Designing a minibinder against a GNAT family acetyltransferase

Our target is a GNAT family acetyltransferase from Oscillospiraceae.

Target sequence: MFDMQKLVYFTEGNRFAGSHSEGGGLIRYRVEPDRENEKLLAWCWHEDLCFERAKEKSEESFPLTQEGLDALVLWLQERFEEHT

Starting binder: GENNEDDYIELYIKSLGNGMIELEVHTDNKKLQKAFVKVMKGYGAKNIEEEEHEYRATAEISQSTFEKLLEEARAKGMTFDEYMEMLIRKAANQ

Co-folded model of the target and the binder:
């Protein structure tokens, strides 16, 4: 399972960055709340580099809701499976 | 040759299971890398690793220590990342 914080972590204004590795594959990800627009902003990439240095990032947005957070996790899983 | 990349800090958080959390810092400044290690030692972190030719370091803390850091951040009106950055930058200037 991908590491992810609970919804309240983001509604409090925190951002989260994590990674998942499996079978020689890697995904790194960053999630930020946009509380003004009620969104979760997400990026992911497969390079063993931090957000600042990674050159090929996918990005997507989701509602700042439990359903949006669940969809975000699923999106990360799909990005990882497509790459590996 | 990388003067335009100085002074950033990025934190990565990974649950290791068994009640342990791995914090990983990426930075373009070796002083900030060393400062992260100093801060983590002060919180009783274990398995601290530094990459001498890379700008990253990792440390393992307990879930309870992670929750303590979250609570300290909340008490100061900061996000976790802001609080950790403050601690690291403070340690780098000492």
């Amino acid at each position: 399972m991908f590491d992810m914080q609970k919804l309240v972590y983001f509604t409090e204004g925190n951002r989260f960055a994590g990674s998942h590795s499996e079978g020689g594959g890697l995904i790194r990800y960053r999630v930020e709340p946009d509380r003004e627009n009620e969104k979760l902003l997400a990026w992911c990439w497969h390079e063993d580099l931090c957000f600042e240095r990674a050159k090929e990032k996918s990005e997507e947005s989701f509602p700042l809701t439990q359903e949006g957070l669940d969809a975000l996790v699923l999106w990360l899983q799909e990005r990882f499976e497509e790459h590996t | 040759g990388e003067n335009n990349e100085d002074d950033y800090i990025e934190l990565y958080i990974k649950s290791l299971g068994n009640g342990m959390i791995e914090l990983e810092v990426h930075t373009d400044n070796k002083k900030l890398q060393k400062a992260f290690v100093k801060v983590m030692k002060g919180y009783g972190a274990k398995n601290i690793e530094e990459e001498e030719h890379e700008y990253r370091a990792t440390a393992e803390i307990s879930q309870s220590t992670f929750e303590k850091l979250l609570e300290e951040a909340r008490a100061k009106g900061m996000t976790f990342d802001e609080y950790m950055e403050m601690l690291i930058r403070k340690a780098a200037n000492q």

Every structure and binding effect we discuss is inferred by computation, not observed in an experiment.

We begin with two mutations in the binder, Y8V and E10V, and predicted affinity falls. Y8, in a loop, rests against the target's C50 and E52 and hydrogen bonds to its R53. E10, on the first strand, lies along target residues C50 to E52 and hydrogen bonds to the backbone of F51 and E52. Valine is short and cannot make these side-chain bonds. The variant has no reliable pose, and we cannot divide the blame. We keep the starting design.

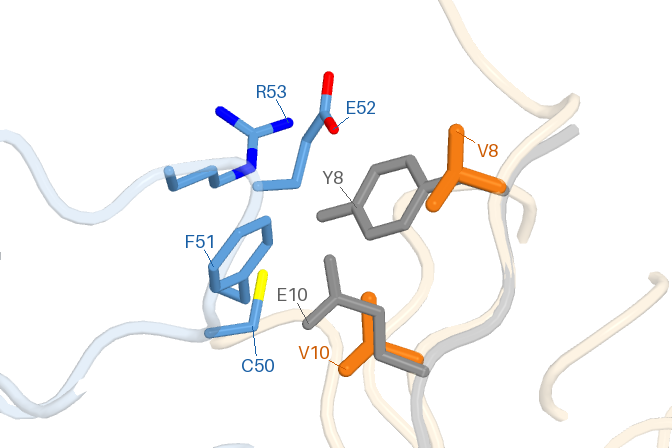
Y8V and E10V overlaid on the earlier pose near target C50, F51, E52 and R53, with old side chains gray, new ones orange and target residues blue. Dashes in these pictures mark polar contacts in a single prediction; the text follows the consensus of the predictions, so the two can differ.

Round two pairs E24Q with F66A, and the result is expected to be a much weaker binder. E24, on the binder's second strand, forms a salt bridge with the target's R28, while F66, on its second helix, only grazes target Q5. Glutamine removes the charge and alanine removes the ring. Either loss could matter, and the model cannot place this variant with confidence.

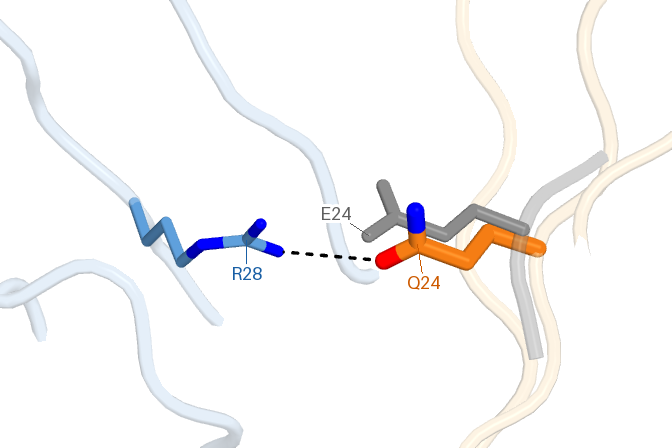
E24Q beside the target's R28.

Next comes E10L on its own, which is predicted to bind more weakly. You might expect it to help, since the binder's E10 sits near another negative charge, the target's E52. But leucine cannot hydrogen bond to the target backbone, and again no dependable pose emerges. Those bonds seem to be worth more than the repulsion costs.

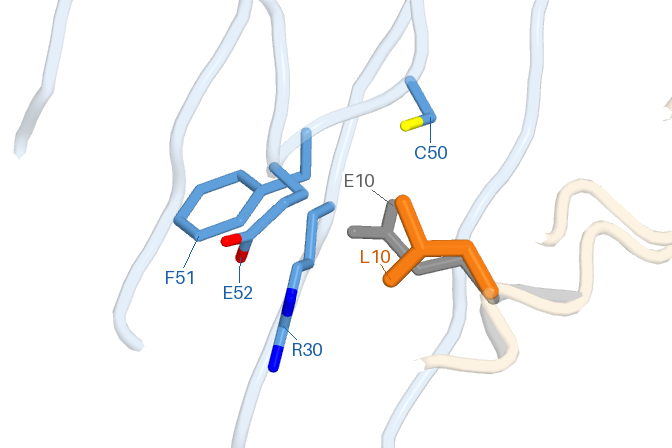
E10L overlaid on the earlier pose, with target R30, C50, F51 and E52.

In round four we have Y8F, and predicted affinity rises. The ring still lies against the target's C50 and E52, but without its hydroxyl it gives up the hydrogen bond to target R53. That arginine now bonds to the backbone of the binder's T27 and E54. So the hydroxyl is dispensable, and removing it may let the arginine settle among better partners. This becomes the running best, and we carry F8 forward.

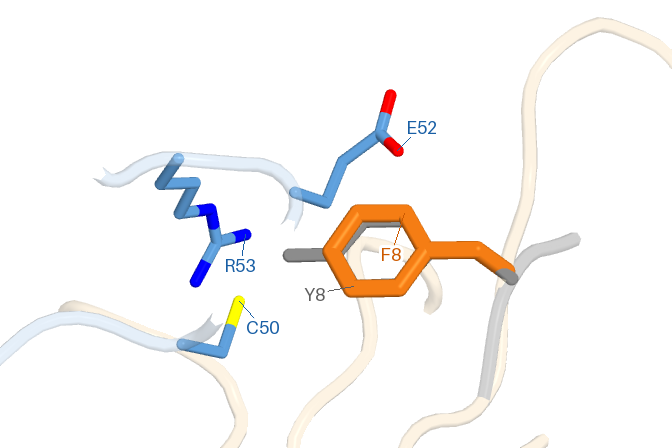
Y8F with the target's C50, E52 and R53.

Round five, N4S, is predicted to be neutral. In this loop near the start of the binder, neither asparagine nor serine keeps a steady contact with the target, so there is little to gain or lose. N4 stays.

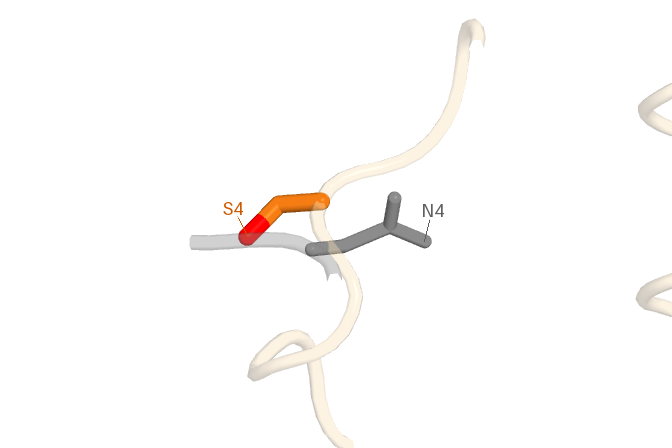
N4S, with no target residue near enough to draw.

Now take F66L with L70A. This pair comes out behind in the prediction. Both positions are on the binder's second helix, where F66 brushes the target's Q5 and L70 brushes its Y9. The smaller replacements lose those light contacts, and the salt bridge from binder R74 to target E12 disappears too. Perhaps the larger side chains help hold that helix in position, so their value goes beyond what they touch. We keep both originals.

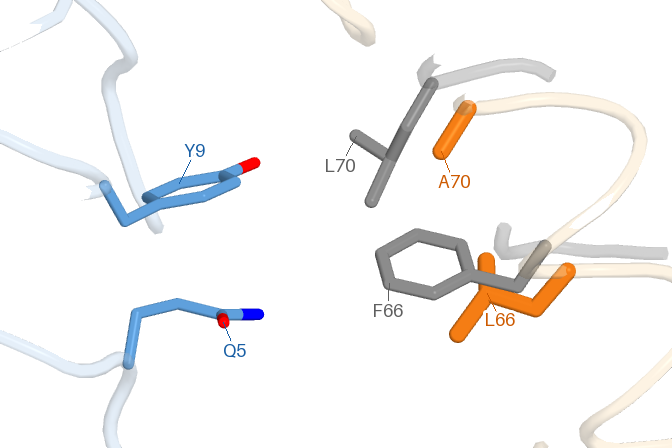
F66L and L70A with the target's Q5 and Y9.

Round seven combines H26W and Y55E, and the variant is predicted to bind more tightly. On the binder's second strand, H26 meets only the target's C50, whereas the broader tryptophan covers L49 as well. In a binder loop, Y55 has no lasting contact, but glutamate there forms a salt bridge with target R53, which lets go of the backbone of binder T27 and E54. More hydrophobic packing and a new charge pair are both plausible gains, though this round cannot separate them. Both join F8 in the running best.

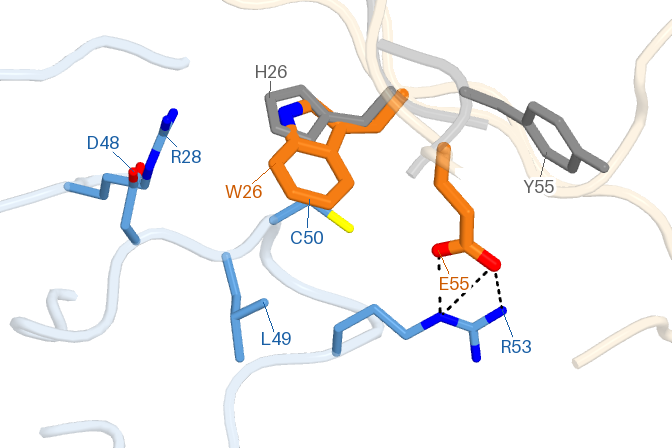
H26W and Y55E among target residues R28, D48, L49, C50 and R53.

With W26F in round eight, predicted affinity falls sharply. Phenylalanine still reaches the target's L49 and C50 and adds R28, while binder S15 gains packing against target D3. The contacts alone don't explain the drop. Tryptophan's larger ring system may simply fit this surface better. Because this mutation comes alone, it is good evidence for keeping W26.

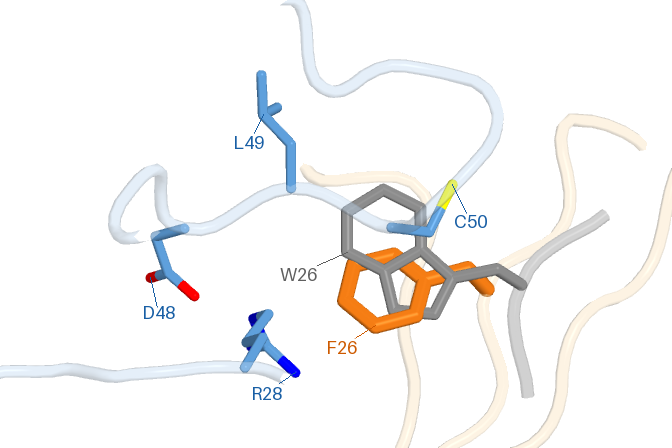
W26F with the target's R28, D48, L49 and C50.

Round nine brings L11D and T79N, a pair predicted to be strongly deleterious. L11, on the binder's first strand, lightly touches target A17, and aspartate loses that contact. Loop residue T79 sits against target N14, whereas asparagine only skims G13 and N14. Elsewhere, binder D81 gains packing on target R15, but binder Y12 loses it on target G18. A charge in place of leucine may unsettle the strand, although the loosened loop could also contribute. Neither mutation is kept.

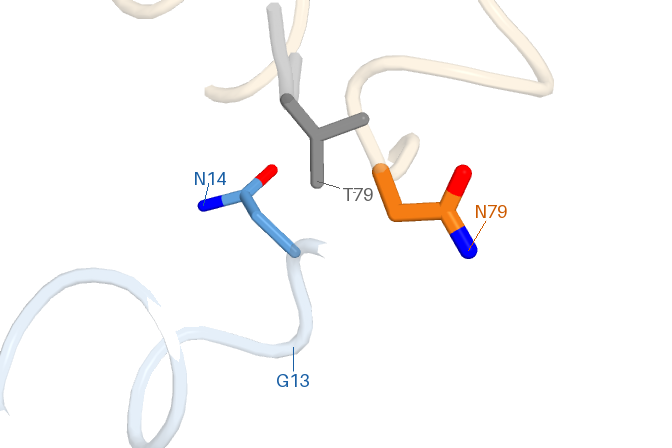
T79N beside the target's G13 and N14.

Then we have K14Y and L70H, which together come out far behind in the prediction. K14, on the binder's first strand, skims the target's D3, S19 and S21, and tyrosine retains only the touches on D3 and S19. Histidine at binder position 70 actually packs more fully against target Y9 than leucine does. These small shifts don't account for so large an effect. Losing a positive charge near target D3, or putting a polar ring in place of a helix leucine, might be responsible.

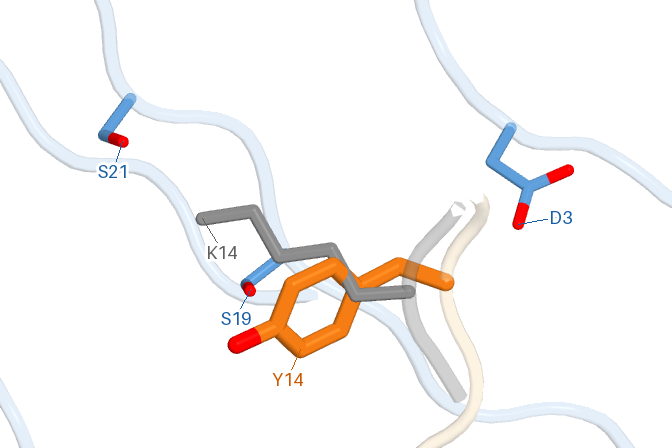
K14Y with the target's D3, S19 and S21.

Round eleven applies E10V and E55Q to the running best, and we expect a much weaker binder. Valine at position 10 loses the packing on target C50 and F51 and the bonds to the target backbone, leaving only glancing contact with R30 and E52. Glutamine at 55 reduces the salt bridge with target R53 to a hydrogen bond. Binder D28 picks up a salt bridge to that arginine and binder D81 packs against target R15, but binder R56 loses its bond to the backbone of target D48. The result fits the earlier evidence for E10, without telling us what E55Q costs alone.

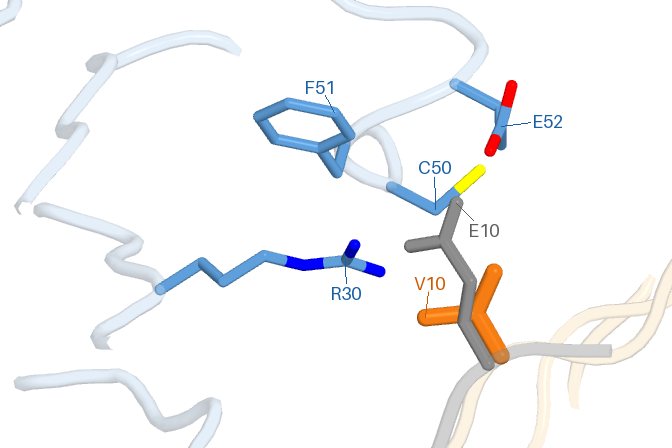
E10V with the target's R30, C50, F51 and E52.

For E24I with D28E, in round twelve, predicted affinity drops steeply. The longer glutamate at binder loop position 28 turns a faint contact with target R53 into packing and a salt bridge. But isoleucine at 24 abandons the salt bridge to target R28, and binder R56 again loses its hold on the backbone of target D48. One new charge pair evidently need not make up for another. As in round two, removing E24 accompanies a large predicted loss, though in both cases a second mutation comes with it.

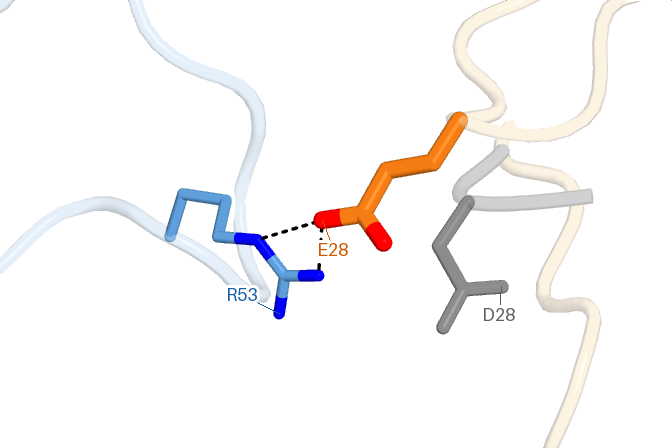
D28E beside the target's R53.

Round thirteen introduces E51P and K76A, and the pair is predicted to be beneficial. Position 51 is in a binder loop and 76 is on its second helix, and neither has a steady target contact before or after. The interface therefore offers no explanation. Proline can stiffen a loop and alanine suits a helix, so the gain might come from the binder's own fold. Both go into the running best.

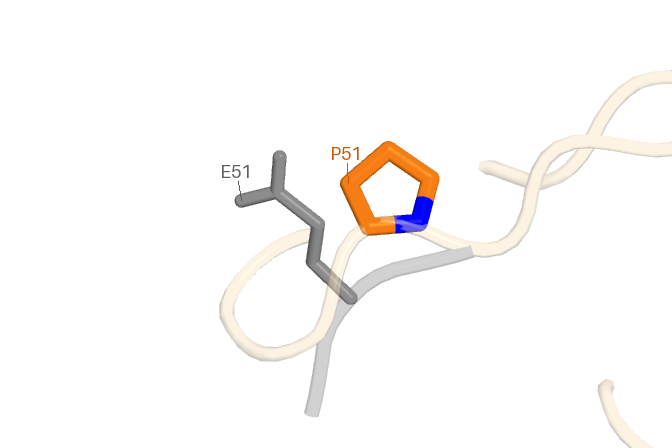
E51P, with no target residue within drawing range.

We return to position 10 with E10I, which is predicted to bind far more weakly. Isoleucine generally suits a strand, but it cannot replace glutamate's hydrogen bonds to the backbone of target F51 and E52, and the model finds no convincing pose. Valine, leucine and isoleucine all lack that polar tip, and every variant carrying one of them here falls behind in the prediction.

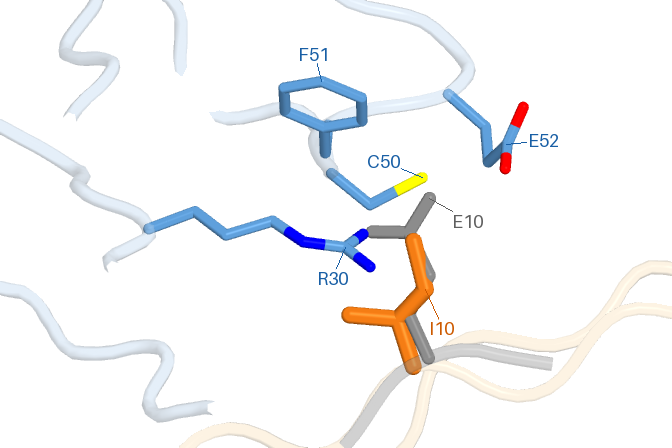
E10I with the target's R30, C50, F51 and E52.

Round fifteen restores two starting residues, with F8Y and W26H, and predicted affinity falls a long way. By now the binder's F8 packs against target R53 as well as C50 and E52. Tyrosine loses the R53 contact, and histidine at 26 keeps target C50 but loses L49. A new salt bridge from binder D28 to target R53 does not make up the difference. This agrees with the single mutations in rounds four and eight, and F8 and W26 stay.

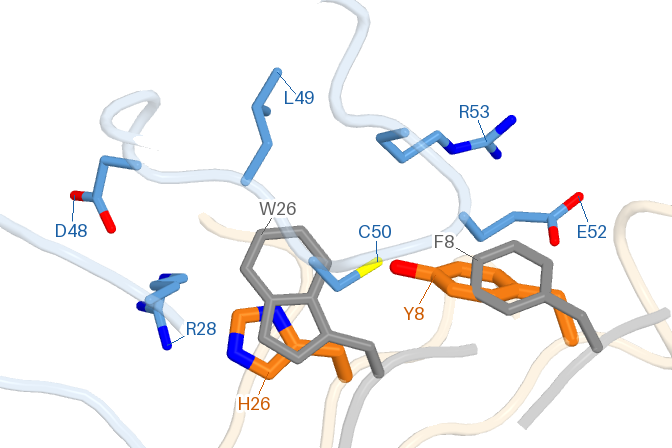
F8Y and W26H with target R28, D48, L49, C50, E52 and R53.

Round sixteen is E50I, and predicted affinity is essentially unchanged. Neither side chain at this binder loop position engages the target steadily, so the added hydrophobic surface has no partner there. We keep E50.

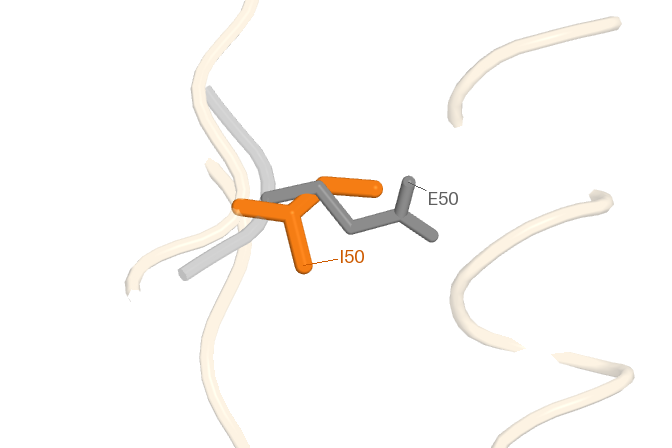
E50I, with no target residue close enough to show.

That leaves the design from round thirteen as the best overall. It carries Y8F, H26W, E51P, Y55E and K76A, has a confidently modelled interface, and is expected to be a much stronger binder than the starting design.

Final binder: GENNEDDFIELYIKSLGNGMIELEVWTDNKKLQKAFVKVMKGYGAKNIEEPEHEERATAEISQSTFEKLLEEARAAGMTFDEYMEMLIRKAANQ

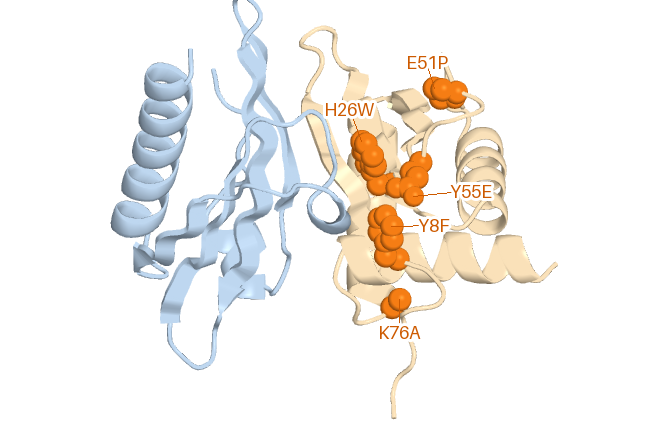
The whole final complex, with the target pale blue, the binder pale orange and the side chains that differ from the start as orange spheres.

So what does this target want? Around its loop at L49 and C50, and the helix that follows, the predictions favor phenylalanine at binder position 8 and tryptophan at 26. They favor glutamate at 10, whose bonds to the target backbone appear to outweigh the like charge nearby. They also lean toward glutamates at 24 and 55, facing the target's R28 and R53, although neither is changed in isolation.

Other contacts are never mutated directly, so we can only say that they belong to the favored design. The binder's Y12 packs against target A17, G18, W45 and C50, its I13 pairs backbone to backbone with target A17, and its S15 bonds to target D3. Binder T79 and F80 hold target N14, with T79 replaced only in one paired round. Binder R56, R74 and D81 form salt bridges with target D48, E12 and R15, respectively.

The predictions argue against aliphatic residues at binder position 10, tyrosine at 8 and smaller rings at 26. Less directly, they argue against removing the charge at 24, putting one at 11, or shrinking 66 and 70 together. Away from the interface, the swaps at 4 and 50 make no predicted difference, while proline at 51 and alanine at 76 are favored as a pair.